# Side-chain choices in a minibinder against a Gemmatimonas LuxR family regulator

Target, a LuxR family transcriptional regulator from Gemmatimonas: MGDERTGEVRPLVAVVDDDDAARVSLTRLLDISGFTASGFDSGAAFLDAPEAAAVRCVVTDLQMPGLTGLDLQQALTARGIVVPMVFVTGFGTVSSSVQAMRDGAVDFLEKPADPGALLDAVERAVARGASLQAKAEVSADVQRRLDLLTGRERQVFAGVVQGLANKQIAAQLGIALKTVKVHRGRVMQKMEAQSVADLVRFAEALGV

Starting minibinder, 73 residues: MSPYMKELGRKLKEKFGKDGYRVSLYYDEDKRSLVAINENTGLKVVVPKKRFPKDVDKQVEQIYDMFELLTLN

Modelled complex:
């Protein structure tokens, strides 16, 4: 990160490791690499933290006293917190790594972890979480716009995304072609669409 | 050697020298990456240009923390 980004939110990354030296070093590396990093000495400490629901990535040791990294992954899922996980461990096994990846881990790294590989994994994790959040935000925006449509405008919207010509929509709705054109203009305006392709893309975002 | 690289090298020598380590530094033009080597251990860290922090002092910290990560278990 050679440039300064004024006003941009840095992704929050949690580092969970019971080894103080590892936790401090990894937290510092992440902080200087464009993330906001917070260190926790246990999974329980992280789960109790007010910021737990806001993290974009968790970097965790697999083997920890109390909650293991896999236990932590399961606890987050049980709380409805969908967050990408990167595991770093000295005790990786084939079965541990398969289970972590099956449960949605972004990567599984053996200690001593290559710093470049670790930063790459965290970047991928943050991007994956950001992509999921961005898709949810787009869907919410489109739903708000859809809610502005009148009943008739929603019928015209449905016809357009089905690929019907204005005459076909008019025939189906039992209204004048001129009236369909007026409604279609209002649909384009309220949905903030520049083209029919935009309307189709918006319908896909909503699953309609 | 650029003034940035000279200053970085001087600060790395100072920081690692306190622990008795010698660190060498070069820029790999083919990979567009900074390479730092701890001569005592043979450990190497590679920093792509896209990951350069905003100033030399932060890059000293970055390189130090990368070496720390390589040695921690």
């Amino acid at each position: 990160m050679g440039d300064e980004r004024t006003g941009e939110v840095r992704p929050l990354v949690a580092v969970v490791d019971d080894d103080d030296a590892a936790r401090v070093s990894l937290t510092r590396l992440l902080d200087i690499s464009g993330f906001t990093a917070s260190g926790f000495d246990s999974g329980a400490a992280f789960l109790d933290a007010p910021e737990a629901a806001a993290v974009r990535c968790v970097v965790t040791d697999l083997q920890m006293p109390g909650l293991t990294g896999l236990d932590l992954q399961q606890a987050l899922t049980a709380r409805g917190i969908v967050v990408p996980m990167v595991f770093v461990t000295g005790f990786g096994t084939v079965s541990s790594s398969v289970q972590a990846m099956r449960d949605g881990a972004v990567d599984f790294l053996e200690k001593p972890a290559d710093p470049g590989a670790l930063l790459d994994a965290v970047e991928r994790a943050v991007a994956r979480g950001a992509s999921l959040q961005a898709k949810a935000e787009v869907s919410a925006d489109v739903q708000r716009r859809l809610d502005l449509l009148t009943g008739r405008e929603r019928q015209v919207f449905a016809g357009v995304v089905q690929g019907l010509a204005n005459k076909q929509i008019a025939a189906q709705l039992g209204i004048a072609l001129k009236t369909v054109k007026v409604h279609r203009g209002r649909v384009m305006q309220k949905m903030e669409a520049q083209s029919v392709a935009d309307l189709v893309r918006f319908a896909e975002a909503l699953g309609v | 050697m650029s003034p940035y690289m000279k200053e970085l090298g001087r600060k790395l020598k100072e920081k690692f020298g306190k622990d008795g380590y010698r660190v060498s530094l070069y820029y790999d033009e083919d990979k567009r990456s900074l390479v730092a080597i701890n001569e005592n251990t043979g450990l190497k860290v590679v920093v792509p240009k896209k990951r350069f922090p905003k100033d030399v002092d932060k890059q000293v910290e970055q390189i130090y923390d990368m070496f720390e990560l390589l040695t921690l278990n």

The binder's helix 2 lay across a largely hydrophobic surface formed by target L29, I32 and P115, with target R28 at its edge. The preceding binder loop reached target L119 and the acidic D120 and E123. All structures and binding effects here were predicted by computation, not measured. Each variant was built on the running best and compared with it.

## The loop before helix 2

P53L replaced a loop proline that only grazed target I32. The predicted effect was favorable for binding, and this variant became the running best. Leucine made similarly marginal contact, but binder K50 gained a salt bridge with target D120, and binder Q62 a hydrogen bond to target S33. Removing proline's backbone constraint may have let other residues settle better.

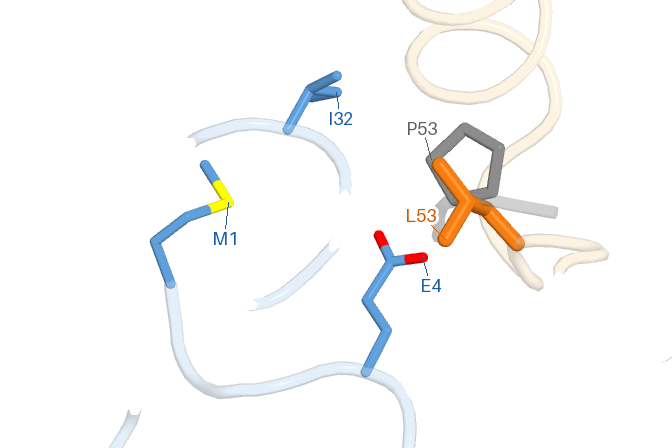
P53L with target M1, E4 and I32; the old side chain is gray, the new one orange and target residues blue. Each close-up shows one of several predicted models, with close polar atoms joined by dashes; only those that persist from model to model count as bonds in the text.

D55E lengthened an acidic loop residue that had no stable contact with the target. Following the mutation, the modelled complex showed about the same binding, so D55 stayed. Glutamate found no partner either, consistent with a conservative change outside the interface.

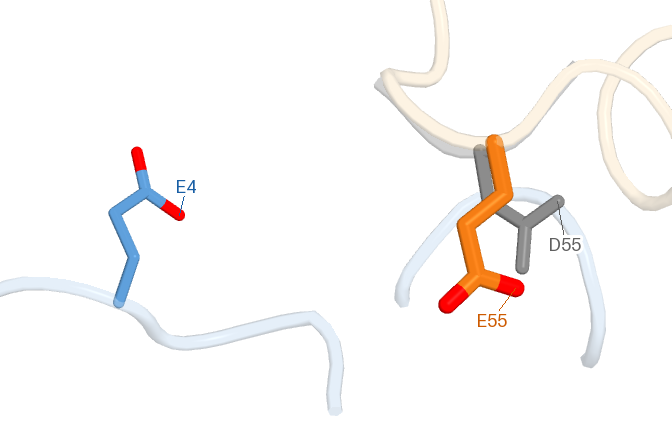
D55E, shown with target E4.

F52I changed another loop residue without a lasting target contact. The mutant was classified as affinity-enhancing in the prediction, and I52 joined L53 in the running best. Isoleucine also stayed clear of the target, and the salt bridge from binder K50 to target D120 disappeared. The contacts did not explain the gain.

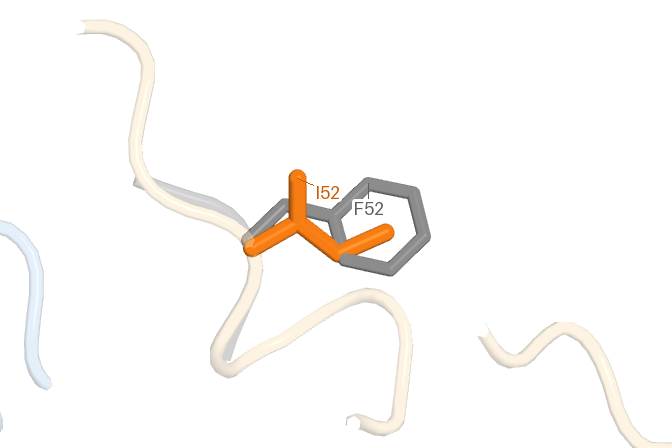
F52I, with no target residue near enough to draw.

## Helix 2 and its flanking loops

L70F put an aromatic ring in place of a helix 2 leucine that rested on target P115. The computed effect was strongly unfavorable for binding, and L70 was kept. The binder could no longer be placed reliably on the target. A plausible reading is that the space beside target P115 accommodated leucine but not a larger, more rigid ring.

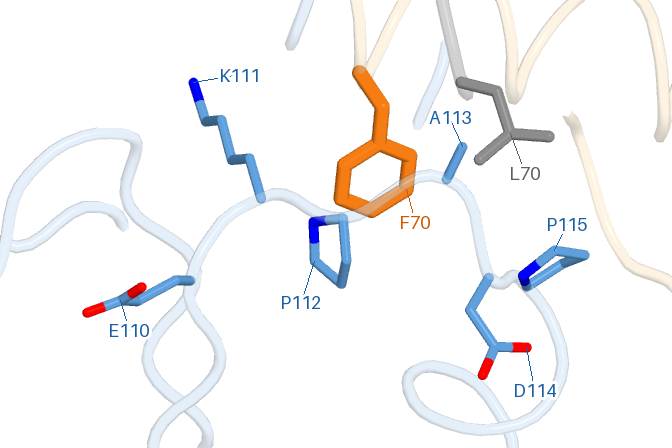
L70F beside the target stretch from E110 to P115.

K54D reversed the charge of a loop residue that made no persistent target contact. Predicted binding was essentially unchanged, and K54 remained. Aspartate did not engage the target either, suggesting that charge mattered little here.

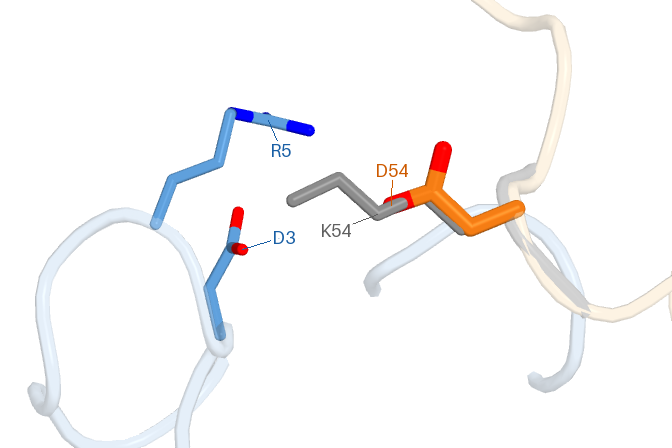
K54D, shown with target D3 and R5.

R51N replaced a loop arginine that lay against target L119 and formed salt bridges with target D120 and E123. The mutation was predicted to be sharply affinity-reducing and was not carried forward. No dependable bound arrangement emerged, leaving no contacts to inspect. That alone did not show that the salt bridges were needed, since the trouble could have been specific to asparagine.

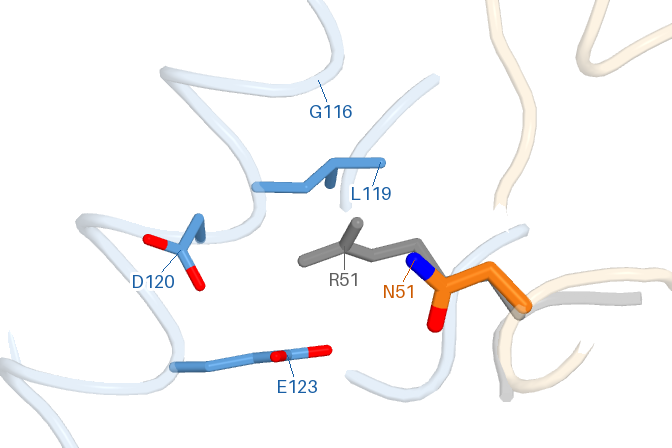
R51N with target G116, L119, D120 and E123.

N73T changed the binder's last residue, which brushed target K111 and P112. The computed effect was neutral for binding, so N73 stayed. Threonine packed against target K111 and hydrogen-bonded to the backbone of target A113. At a chain end, the cost of ordering a mobile residue may have offset those contacts.

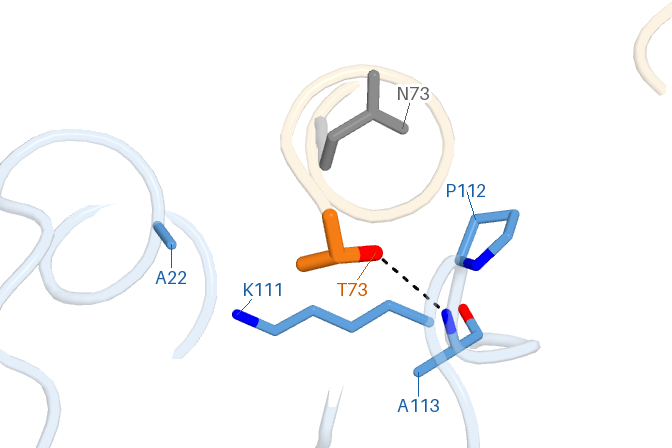
N73T with target A22, K111, P112 and A113.

D65L removed a helix 2 aspartate that sat against target R28 and L29 and formed a salt bridge with that arginine. Following the mutation, the complex showed improved predicted binding, and L65 entered the running best.

Leucine contacted target S25, R28 and L29. Nearby, binder E61 gained packing against target R28 and I32, and binder E68 a hydrogen bond to target S25. A carboxylate is costly to strip of water, so a nonpolar side chain probably suited the surface formed by target L29 and the aliphatic stem of R28, even at the price of a salt bridge.

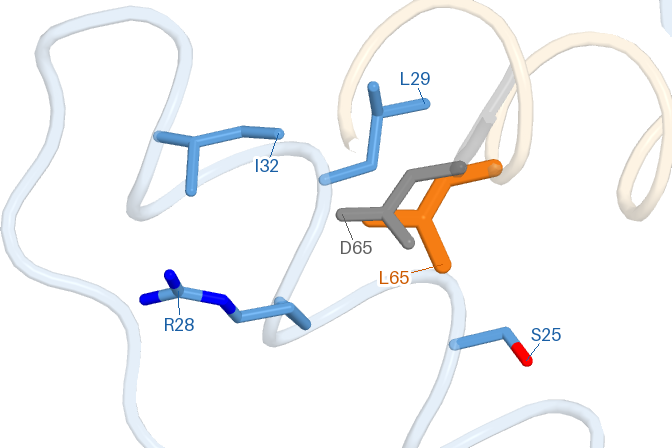
D65L with target S25, R28, L29 and I32.

## The loop facing the acidic patch

R51H exchanged the arginine contacting target L119, D120 and E123 for a shorter, mostly uncharged ring. The mutant was classified as affinity-neutral by the prediction, and R51 was retained. Histidine packed against target L119 and E123 and hydrogen-bonded to target D120. Among other shifts, binder K50 moved its salt bridge from target E123 to D120, and binder P48 met target G116. These replacements may have compensated for the arginine.

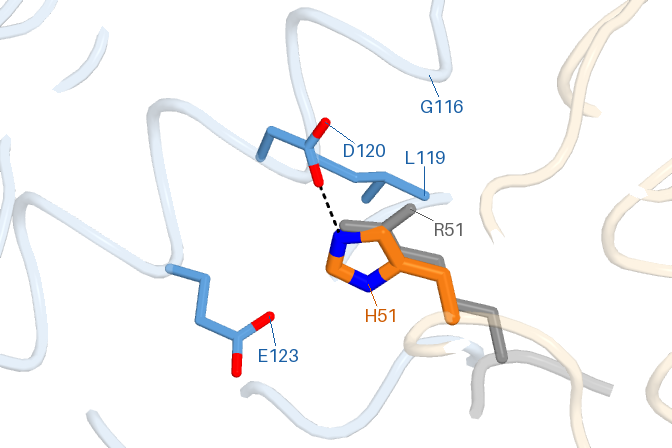
R51H with target G116, L119, D120 and E123.

K50R altered the neighboring lysine, which was paired with target E123 in the running best. The expected effect on binding was neutral, and K50 stayed. Arginine bridged to both target D120 and E123. Exposed ion pairs compete with water, which may be why the added partner brought no clear benefit.

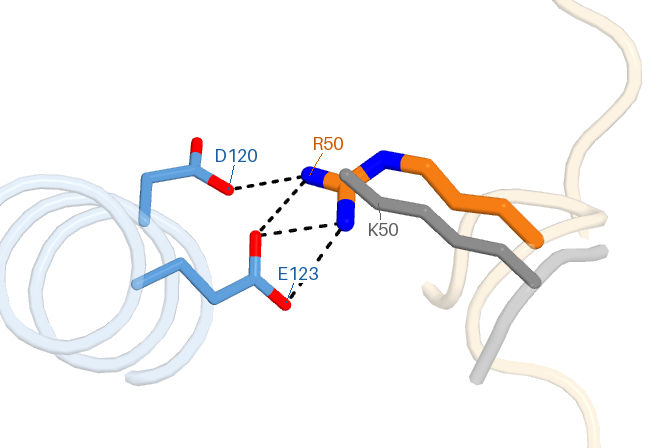
K50R with target D120 and E123.

## Along helix 2 and the interface rim

M66K introduced a charge where methionine lay against target L29 and P115. The resulting complex showed impaired binding in the prediction, so M66 was kept. Lysine reached the same residues, but binder Q62 lost its hydrogen bond to target S33, and binder L69 shifted from target P115 to S25, L26 and L29. The likely cost was a charged group in a hydrophobic patch, together with the rearrangement around it.

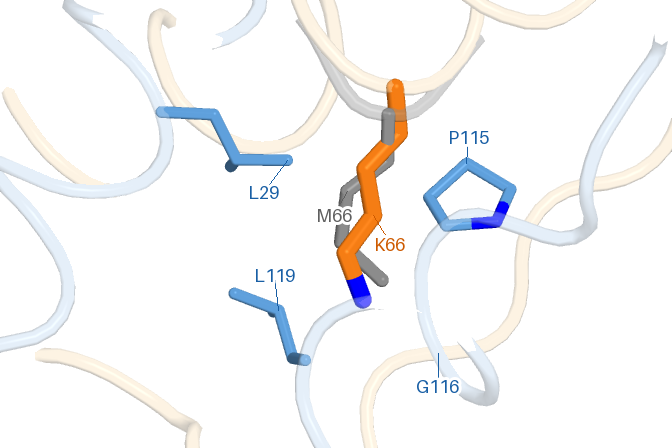
M66K with target L29, P115, G116 and L119.

Q59M replaced a helix 2 glutamine that had no consistent target contact. It was predicted to be affinity-reducing, and Q59 remained. Methionine did not engage the target either. Contacts shifted elsewhere: binder E61 lost its packing against target R28, for example, while binder N73 gained packing against target P112. These changes offered no clear explanation.

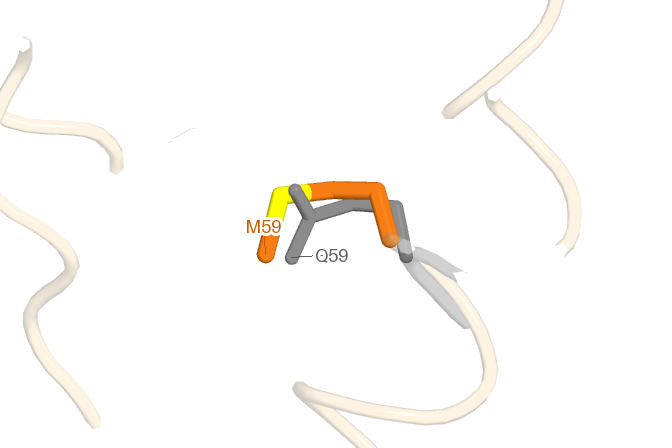
Q59M, with no target residue close enough to show.

E61S shortened a helix 2 glutamate that touched target R28 and I32 and formed a salt bridge with the arginine. The modelled effect was neutral for binding, and the running best kept E61. Serine only skimmed target I32, while binder E68 and L69 gained packing against target S25 and L26, respectively. The salt bridge apparently contributed little or was readily compensated.

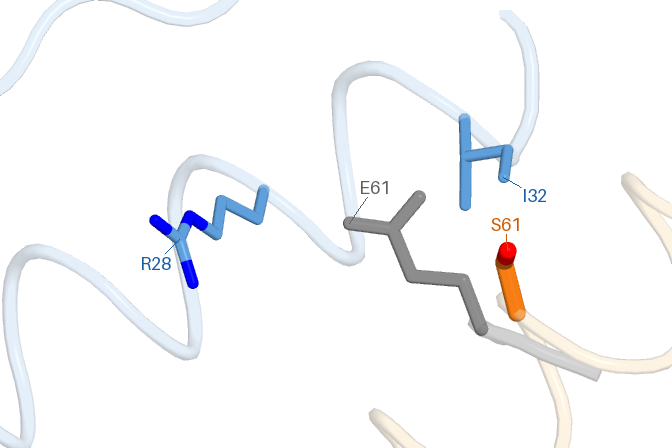
E61S with target R28 and I32.

R51A, back in the loop, cut the arginine spanning target L119, D120 and E123 down to a methyl group. Following the mutation, predicted binding was about the same, and R51 stayed. Alanine still touched target L119, and binder P48 gained contact with target G116 and D120, although binder K50 lost its bridge to target E123.

With both alanine and histidine tolerated, lost charge could not by itself explain R51N. Asparagine may instead have packed poorly against target L119 or favored a different loop shape.

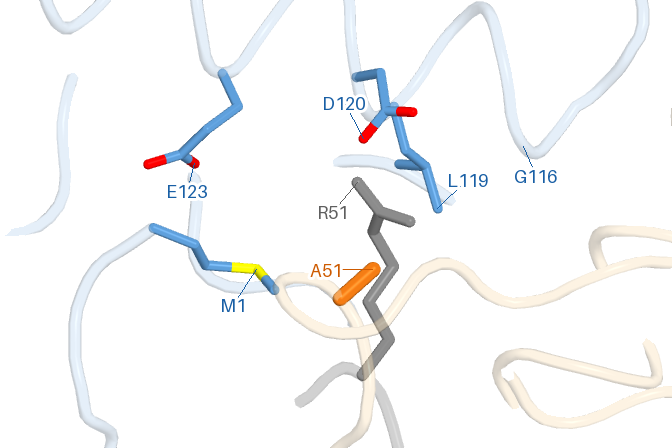
R51A with target M1, G116, L119, D120 and E123.

K58Y replaced a helix 2 lysine that by then made only glancing contact with target I32. The mutant was computed to be affinity-neutral and was not adopted. Tyrosine did pack against target I32, but the contact may have been too peripheral to matter.

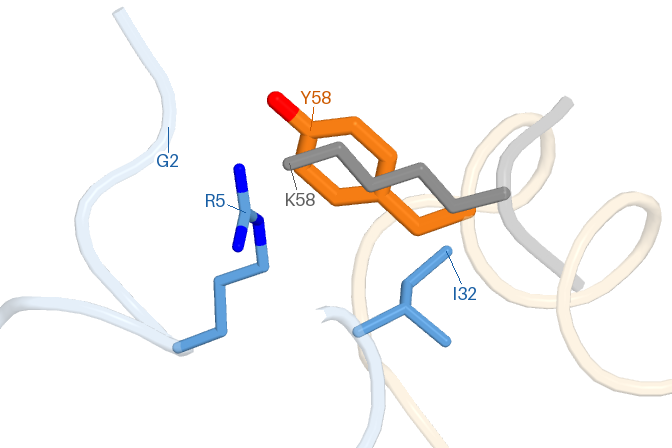
K58Y with target G2, R5 and I32.

## The whole interface

The best design overall carried P53L+F52I+D65L and ranked far above the start in predicted binding, with a confidently modelled interface.

Its sequence: MSPYMKELGRKLKEKFGKDGYRVSLYYDEDKRSLVAINENTGLKVVVPKKRILKDVDKQVEQIYLMFELLTLN

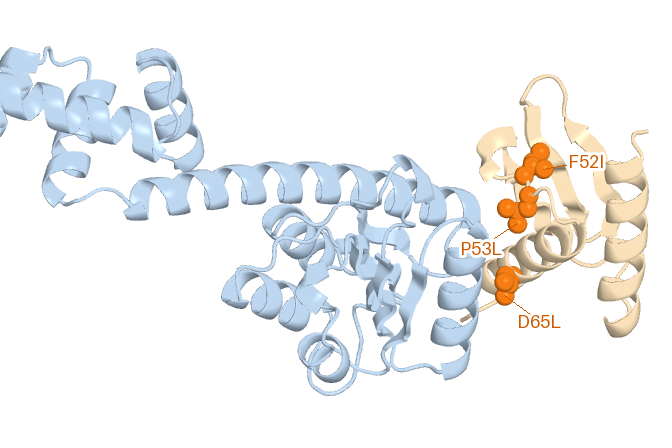
The final complex, with the target pale blue, the binder pale orange and side chains that differ from the start as orange spheres.

The predictions favored a nonpolar face on binder helix 2: L65 against target S25, R28 and L29, M66 between target L29 and P115, and L69 and L70 on target P115. Charged residues fared worse at binder positions 65 and 66, and phenylalanine fared far worse than leucine at 70. Binder Q62 and E68 bordered this face with hydrogen bonds to target S33 and S25, though they, like L69, were never varied.

In the binder loop, the predictions preferred isoleucine at 52 and leucine at 53, despite little or no direct target contact. Position 51 accepted arginine, histidine or alanine, all of which touched target L119. Adding or removing salt bridges at the rim generally made little predicted difference. The favored binder therefore kept its central face hydrophobic and moderate in bulk, and avoided asparagine at 51, methionine at 59, aspartate at 65, lysine at 66 and phenylalanine at 70.